# Nanobody swaps at a helix-and-loop site on a TIGR02444 family protein

The site posed a problem of mixed chemistry. Its helices placed greasy side chains next to charged ones, while its loops offered backbone groups that can hydrogen-bond only to a well-positioned partner. The target was a TIGR02444 family protein from Sphingomonadales, possibly one domain of it, and the binder was a 116-residue nanobody. Every structure and binding outcome here was computed, with no measurement behind it.

Target sequence: MTVARLSREACSLWQFSLAVYEQPQVPPACLMLQDCYGVDVNLLLYAGWRAWRGDALSDAGCVSALRRSDIWRQELVFPLRALRRRAGDLARENPGFAQAYAAVKSCELELEKQQQAMLADGWVHDQGAEADIATTLQVFAASMGIIEEGEVKPALATITAAMESIAR

Starting nanobody: QVQLVESGGGLVQPRGSLRLSCAASGFELSIHAVSWYRQAPGKEREMVSTIYGPNGVTNYSDSVKGRFTISRDNAKNTVYLHMNSLKPEDTAVYYCNARGPGLNPWGQGTQVTVSS

This is the structural model for those sequences.
């Protein structure tokens, strides 16, 4: 079984994200960063995707990307995640809610796809950075103020290795 | 100029409540990790609570979990520490710290004293 081989010029952020996420060590690392340290996984994937393409984000680029998606995350993604979690709790107690729960999960997926499209289409002024994926994700974590937290560096290393495994 | 200013400290009775404020100028708190630390006389500065970056995830030391709540008001560029069920052991100077790109400012601190 081969990890998907994608052309860098043809590979969208969504395709890259799917290839990274199919690796079994990645979802637990991303979930930990999200739930324990408030990381936006779509922004993390975007930063890694830019570096993987050879057009890495600078510190300023990471901050700009975060600001560009902030309203979308705060107003749509986070409230829908809270609703999905509540709907899941209710569905476990009452099978009659299973269809409603599935519908909410589907809506959440569409909002995440739209967030990635916003990130990928946004204007970002960079100096043509050629930093590797590892350096870029460390810059990302530093920009979020979390690089020194105990579990963060190992999780970033896991995700970096997964991204580097995707052939250019 | 980057600056953090704490306020809201004071003298309070045991089991009382206080709200501390940490107001930032020169940068946006909403995209940084912001922590409250405290230092009692003769002791090392210790972390009390953190609110992380854009998602607002919170963390607490075991000694304050369930009694203190950290929150953020992005419109006021301010982080709060809501302290309930205060104990004499909570007596300390409370400091606010932000961490982010090229930044690690500290405030000058605000005194909290829980009397018996």
């Amino acid at each position: 079984m081969t990890v998907a081989r994608l052309s860098r010029e043809a590979c969208s952020l969504w395709q890259f994200s799917l290839a990274v996420y199919e690796q079994p060590q990645v979802p637990p690392a991303c979930l930990m960063l999200q739930d324990c340290y408030g990381v936006d996984v779509n922004l993390l994937l975007y930063a890694g995707w830019r570096a993987w393409r050879g057009d890495a984000l600078s510190d300023a680029g990471c901050v700009s990307a975060l600001r560009r998606s902030d309203i979308w995350r705060q107003e749509l993604v986070f409230p829908l995640r809270a609703l999905r979690r509540r709907a899941g709790d209710l569905a476990r107690e009452n099978p009659g809610f299973a269809q409603a729960y599935a519908a909410v999960k589907s809506c959440e997926l569409e909002l995440e796809k739209q967030q990635q499209a916003m990130l990928a289409d946004g204007w970002v002024h960079d100096q043509g950075a050629e930093a590797d994926i590892a350096t870029t994700l460390q810059v990302f974590a530093a920009s979020m103020g979390i690089i020194e937290e105990g579990e963060v560096k190992p999780a970033l290393a896991t995700i970096t290795a997964a991204m580097e495994s995707i052939a250019r | 100029q980057v600056q953090l200013v704490e306020s809201g400290g004071g003298l309070v009775q045991p089991r009382g409540s206080l709200r501390l404020s940490c107001a930032a100028s020169g940068f946006e708190l909403s995209i940084h990790a912001v922590s409250w630390y405290r230092q009692a006389p003769g002791k090392e500065r210790e972390m009390v609570s953190t609110i992380y970056g854009p998602n607002g995830v919170t963390n607490y030391s075991d000694s304050v979990k369930g009694r203190f709540t950290i929150s953020r008001d992005n419109a006021k560029n301010t982080v709060y520490l809501h302290m309930n069920s205060l104990k004499p052991e909570d007596t300390a100077v409370y400091y606010c710290n932000a961490r982010g790109p090229g930044l690690n400012p500290w405030g000058q601190g605000t005194q909290v004293t829980v009397s018996s």

Numbering ran sequentially along each chain and followed no antibody scheme. At the start, the binder's CDR1 reached target L66, R67 and G145, and its CDR2 lay along target residues 35 to 39 and near R73 and M144. CDR3 reached target D59, S143, G145 and E149. A script chose the swaps, and each variant was built on and compared with the reference, the best design up to that point.

## P to L at position 54, V to T at position 57

The variant with L54 and T57 was set against the starting design, and its predicted binding was inferior. In the binder's CDR2, P54 had rested against target L66, R73 and M144, and V57 against D35, C36 and G38. The variant could not be placed reliably, so its contacts were unknown. Both swaps were dropped.

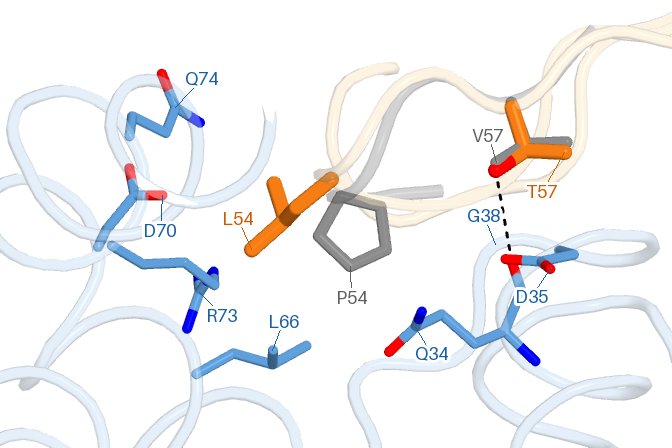
P to L at position 54 and V to T at position 57 near target D35, G38, L66 and R73, with old side chains gray, new ones orange and target residues blue. Dashes in these pictures mark polar contacts in a single prediction; the text follows the consensus of the predictions, so the two can differ.

## Y to E at position 52, R to K at position 99

With E52 and K99 in the binder, predicted affinity fell. Binder Y52 had lain against target Y37 and I146 and hydrogen-bonded to E149, while R99 in CDR3 bonded to the G145 backbone and formed a salt bridge with E149. No dependable pose emerged. A glutamate near E149 may have been repelled, and lysine offers fewer hydrogen bonds than arginine. The reference stayed.

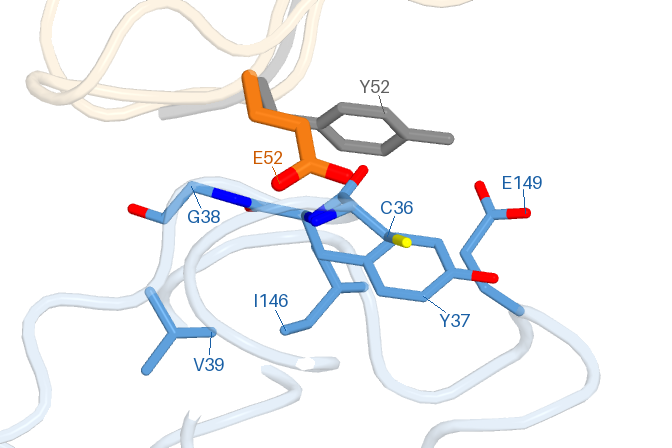
Y to E at position 52, laid onto the earlier design's pose, near target Y37, I146 and E149.

## S to F at position 30, P to H at position 54

Scored F30 with H54. Predicted verdict: a large gain. Binder S30 had made no lasting contact, whereas phenylalanine settled against target L66 and R67. H54 kept proline's contacts with L66 and M144, reached F140, and hydrogen-bonded to the D40 backbone, while its own backbone bonded to R73. Binder N55 added a backbone bond with target G38, although I31, A33 and V57 each gave up a contact.

Histidine probably suited this spot because its ring can both fill space and hydrogen-bond, but the credit belonged to the pair. This variant became the reference.

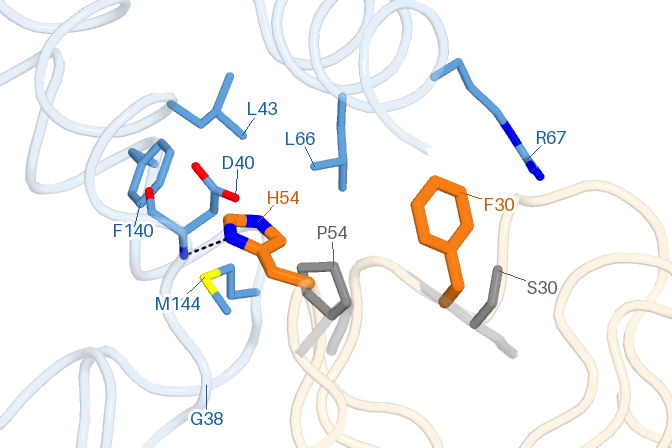
P to H at position 54 and S to F at position 30 among target D40, L66, R67, F140 and M144.

## E to D at position 28, F to L at position 30

Against the new reference, the variant with D28 and L30 showed superior predicted binding. The shorter acid kept the salt bridge to target R67 and added contact with V63, and leucine covered L66 and R67 as phenylalanine had. Nearby, binder I31 gained contact with target D59 and a backbone bond to M144, and H32 met S143. The smaller side chains may have let CDR1 sit closer. Both were carried forward.

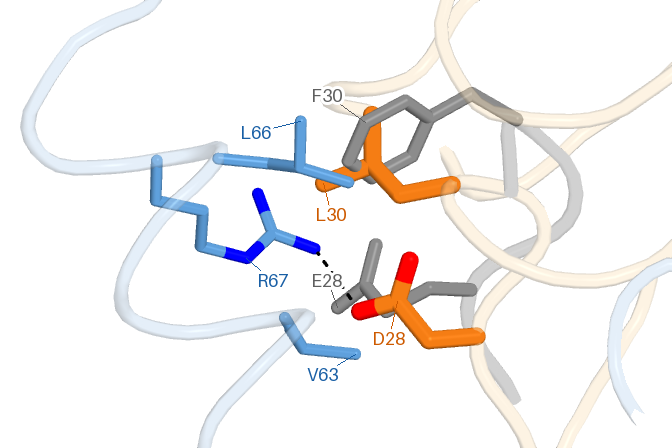
F to L at position 30 and E to D at position 28 beside target V63, L66 and R67.

## D to G at position 28, G to R at position 100

When the binder took G28 and R100, modelled affinity fell sharply. Glycine gave up the contact with target V63 and the salt bridge to R67. In CDR3, G100 had only grazed target A142 and S143, and arginine found no lasting partner. The contacts just gained by binder I31 and H32 also disappeared. Neither swap was kept.

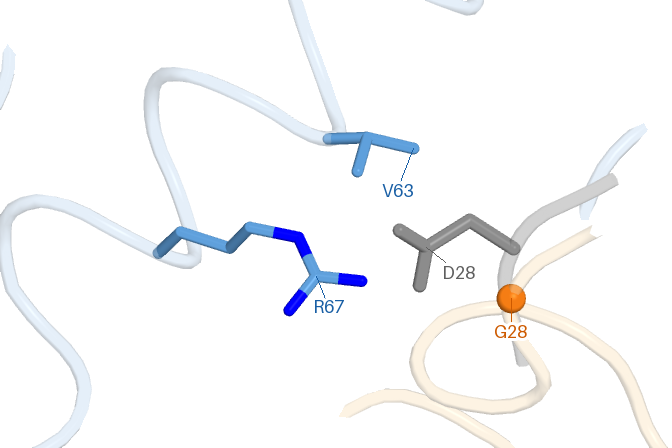
D to G at position 28 beside target V63 and R67.

## G to T at position 53, G to S at position 100

Scored T53 with S100. Predicted verdict: a large loss. Binder G53 had only brushed target Y37, G38 and M144, and G100 had been similarly peripheral, yet the variant had no trustworthy pose. Glycine permits tight spacing and unusual backbone angles, either of which might have mattered. The reference was unchanged.

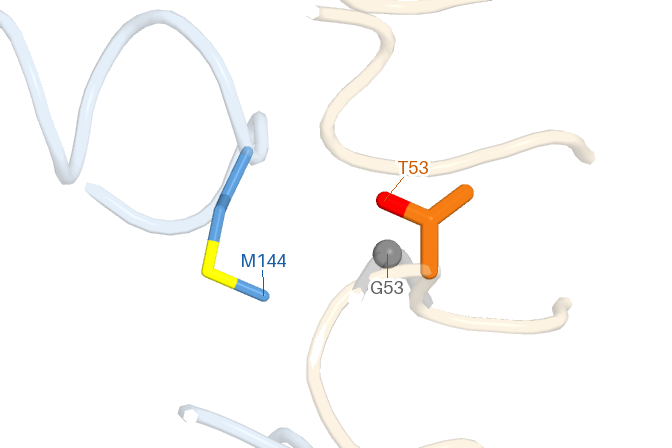
G to T at position 53, laid onto the earlier design's pose, near target M144.

## I to T at position 31, N to Q at position 55

The variant with T31 and Q55 was compared with the reference, and its computed binding was far inferior. Binder N55 had hydrogen-bonded to the backbone of target G38 and V39 and to R73. Glutamine, one carbon longer, kept only a contact with F78, which suggested that the amide's reach mattered. T31 retained target V63 but lost D59 and the backbone bond to M144.

Binder L30 also left target L66 and R67, and new contacts from Y52 to E149 and from A33 to G145 did not compensate. The variant was discarded.

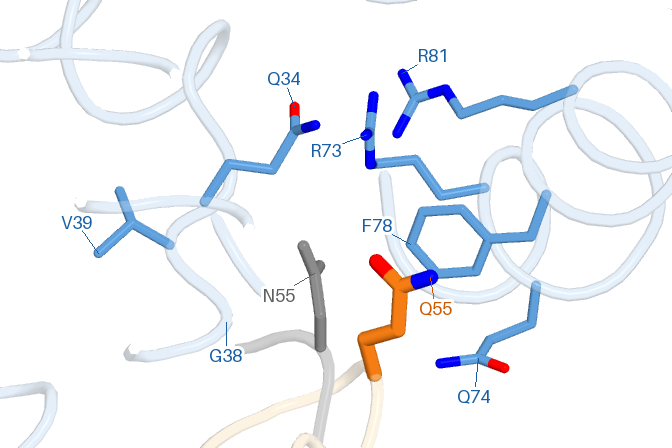
N to Q at position 55 near target G38, V39, R73 and F78.

## G to Y at position 100, P to L at position 101

With Y100 and L101 in CDR3, predicted affinity dropped steeply. Tyrosine found no stable partner, and leucine traded proline's contact with target A142 for a glancing one with D59. Binder I31 lost its backbone bond to target M144, and N55 its contact with D40. The extra bulk apparently disturbed the fit without adding useful surface, and the reference stood.

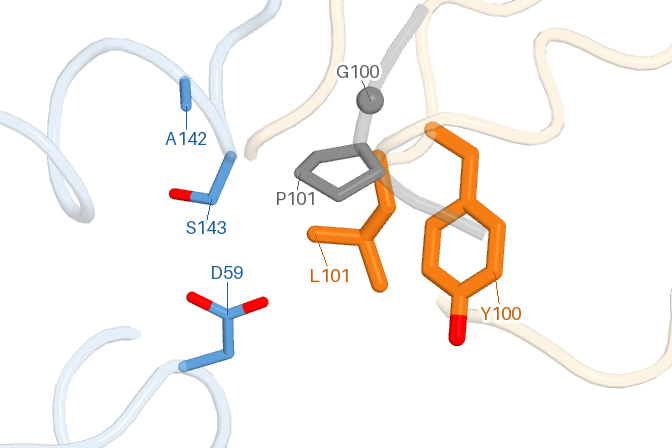
P to L at position 101 and G to Y at position 100 near target D59, A142 and S143.

## H to L at position 32, H to F at position 54

Scored L32 with F54. Predicted verdict: a large loss. Binder H32 had hydrogen-bonded to the backbone of target S143, which leucine merely skimmed. H54 had bonded to the D40 backbone amid V39, L43, L66, F140 and M144. Phenylalanine kept L66 and M144 but otherwise lay against D70 and R73. Binder D28 and L30 lost contacts too.

Neither new side chain could hydrogen-bond, a plausible cause of the decline. Both histidines stayed.

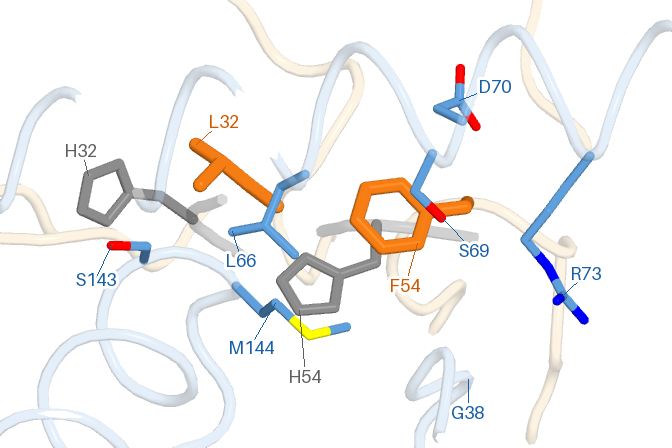
H to F at position 54 and H to L at position 32 near target L66, D70, R73, S143 and M144.

## Y to F at position 52, G to S at position 53

Set against the reference, the variant with F52 and S53 had far inferior predicted binding. Binder Y52 had leaned on target Y37 and I146, with G53 lightly touching Y37, G38 and M144. The variant's placement was too uncertain to interpret. Phenylalanine preserved the ring, so suspicion fell somewhat more on the lost glycine, though the missing hydroxyl could not be excluded. Both swaps were set aside.

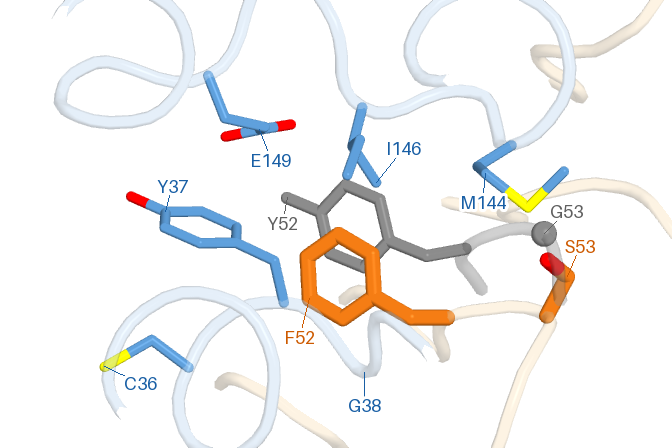
Y to F at position 52 and G to S at position 53 near target Y37, G38, M144 and I146.

## D to P at position 28, N to H at position 55

Once the binder carried P28 and H55, its expected affinity fell sharply. Proline only grazed target R67, with no charge to form a salt bridge. Histidine lost all of asparagine's bonds to target G38, V39 and R73, and just brushed Q34. The binder shifted, with L30 moving from target L66 to D70 and Y52 bonding to E149. Removing polar anchors from two loops probably allowed the slip. The reference held.

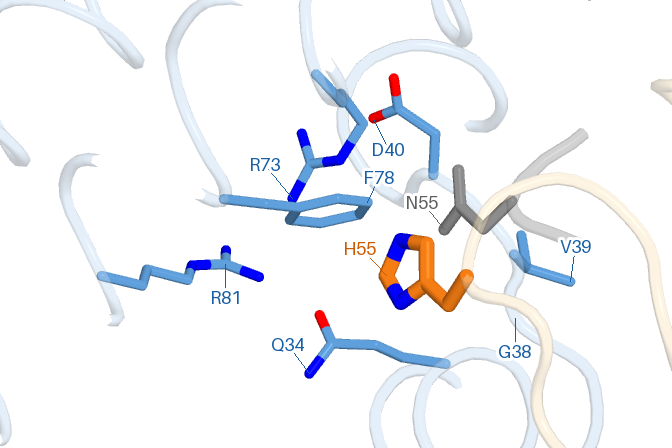
N to H at position 55 near target Q34, G38, V39 and R73.

## A to G at position 33, P to A at position 101

Scored G33 with A101. Predicted verdict: a gain. Binder A33 had made a backbone bond with target M144, which glycine only touched lightly, and A101 gave up proline's contact with A142. Binder I31 gained target S143 but lost D59 and its own bond to M144, while R99 lay less closely against G145. These contacts did not explain the improvement, though smaller residues may have eased crowding. This variant became the reference.

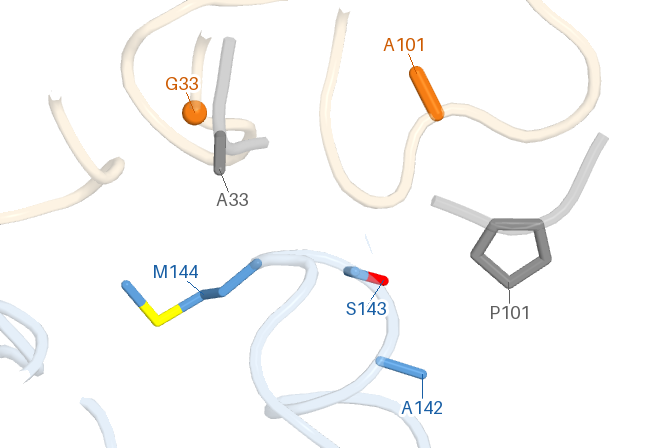
A to G at position 33 and P to A at position 101 beside target A142, S143 and M144.

## D to Y at position 28, R to P at position 99

The variant with Y28 and P99 was weighed against this reference, and its modelled binding was far inferior. Tyrosine kept contact with target V63 but lost the salt bridge to R67. Proline lost both the salt bridge to target E149 and the hydrogen bond to the G145 backbone. Binder L30, I31 and H54 each shed a contact as well. Losing two charge pairs at once was the likely cost, and the variant was dropped.

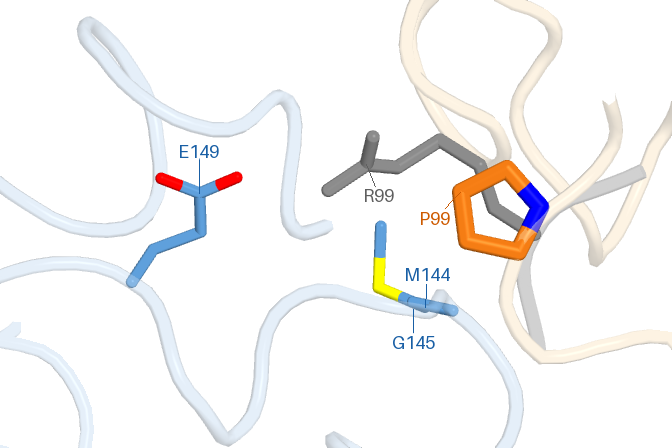
R to P at position 99 near target M144, G145 and E149.

## G to Y at position 53, V to Y at position 57

With tyrosines at binder positions 53 and 57, predicted affinity fell steeply. G53 and V57 had both sat by target Y37 and G38, and no reliable arrangement was found for their replacements. Two large rings may have kept CDR2 from approaching that stretch. Neither was retained.

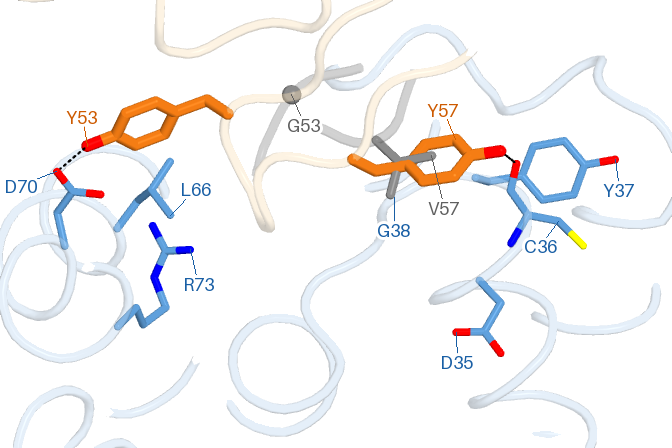
V to Y at position 57 and G to Y at position 53 near target D35, C36, Y37, G38 and R73.

## I to F at position 31, G to V at position 53

Scored F31 with V53. Predicted verdict: a large loss. Binder I31 had nestled against target C62, V63 and S143, whereas phenylalanine lay against V63, L66 and R67, the patch served by binder D28 and L30. Each of those lost a contact, and H32 lost its bond to target S143. V53 met target M144 and A101 gained a backbone bond to S143, but these apparently did not offset the disruption of CDR1. The reference remained.

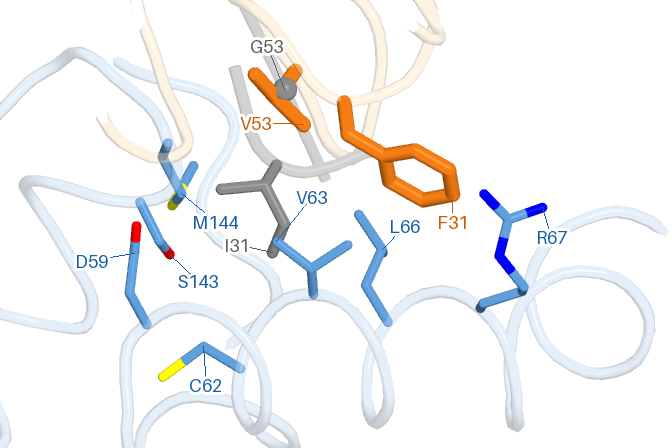
I to F at position 31 and G to V at position 53 near target C62, V63, L66, R67 and M144.

## I to W at position 31, V to L at position 57

Beside the reference, the variant with W31 and L57 had inferior predicted binding. Tryptophan kept isoleucine's partners, reached target L43 and F140, and hydrogen-bonded to S143. Leucine added target C36 to valine's Y37 and G38. Binder L30 gained target D70, but H54 lost L43, hinting that the two rings competed for space. The broader contact did not itself explain the result, and the swaps were not kept.

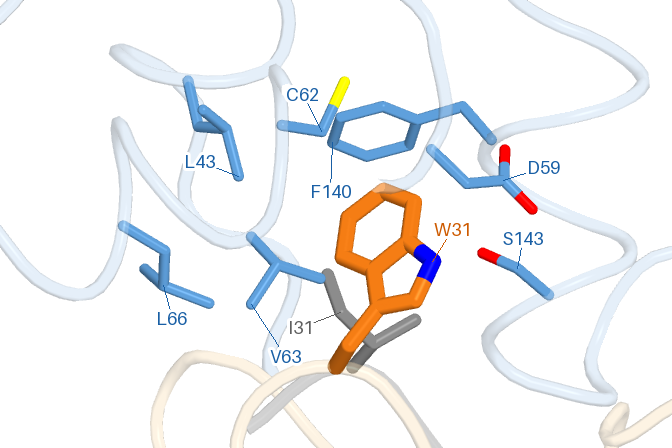
I to W at position 31 among target L43, C62, V63, F140 and S143.

## I to Y at position 31, N to F at position 55

When the binder was given Y31 and F55, computed affinity dropped sharply. Isoleucine had fitted against target C62, V63 and S143, and asparagine had bonded to G38, V39 and R73. The variant yielded no credible pose. Phenylalanine could not have supplied the amide's hydrogen bonds, and tyrosine may have been too bulky. The reference stayed.

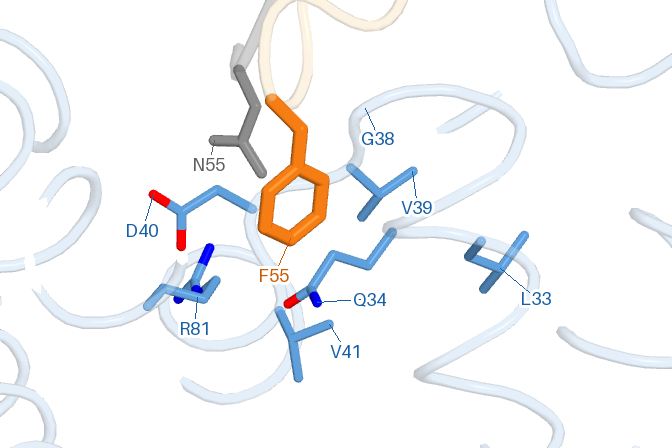
N to F at position 55, laid onto the earlier design's pose, near target Q34, G38, V39 and D40.

## L to I at position 30, Y to D at position 52

Scored I30 with D52. Predicted verdict: a large loss. Isoleucine met target L66 and R67 just as leucine had. Aspartate, however, lost tyrosine's packing against target Y37 and I146, and only skimmed Y37 and G38. Binder I31 lost target C62 and S143, and H32 loosened from S143. The missing ring seemed the likelier cause, although isoleucine's branching could have disturbed CDR1. Both swaps were dropped.

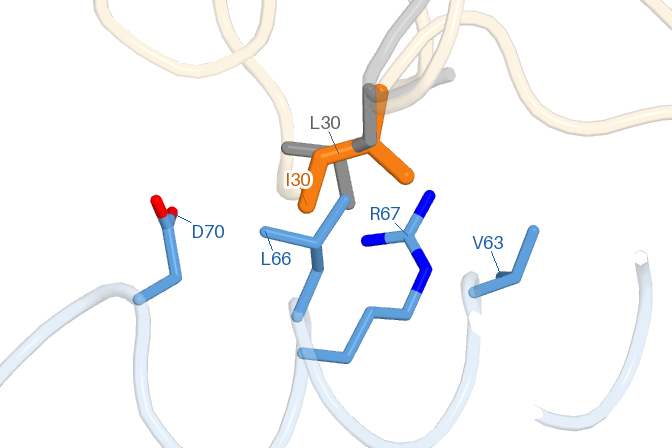
L to I at position 30 beside target V63, L66, R67 and D70.

## The resulting design

The best design was the reference set by the swaps at positions 33 and 101. It differed from the start by D28, L30, G33, H54 and A101, and was predicted to bind far better, with a confidently modelled interface.

Final nanobody: QVQLVESGGGLVQPRGSLRLSCAASGFDLLIHGVSWYRQAPGKEREMVSTIYGHNGVTNYSDSVKGRFTISRDNAKNTVYLHMNSLKPEDTAVYYCNARGAGLNPWGQGTQVTVSS

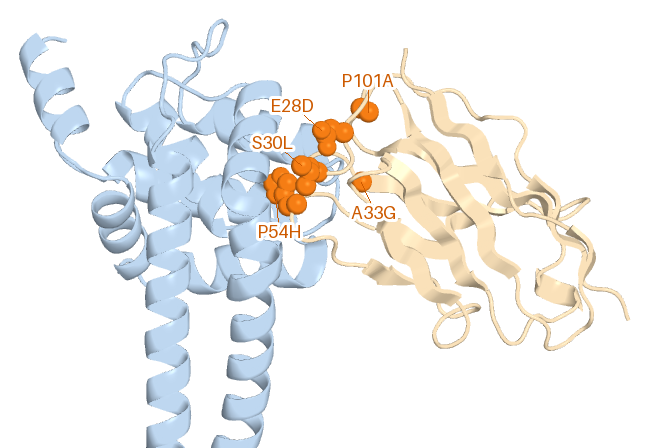
The whole final complex, with the target pale blue, the binder pale orange and side chains that differ from the start as orange spheres.

## What this target wants from a binder

Since swaps always came in pairs, preferences at single positions remained inferences. In CDR1, the predictions favored a short acid at binder position 28 for target R67, leucine at 30 over L66 and R67, isoleucine at 31 against C62, V63 and S143, and histidine at 32 for the S143 backbone.

In CDR2, they favored tyrosine at binder position 52 against target Y37 and I146, and valine at 57 by Y37 and G38. Histidine at 54 combined nonpolar contact with a bond to the target's D40 backbone, and asparagine at 55 had the reach to bond to G38, V39 and R73. In CDR3, arginine at 99 served both target G145 and E149. One possible liability went untested, the closeness of binder framework R72 to the like-charged target R73.

The predictions also favored small residues: glycine at binder positions 53 and 100, and glycine at 33 together with alanine at 101. They weighed against aromatic rings at 31, acids at 52, purely nonpolar replacements for the two histidines, and losing N55 or either salt bridge. Added bulk was not reliably rewarded, even when it touched more of the target.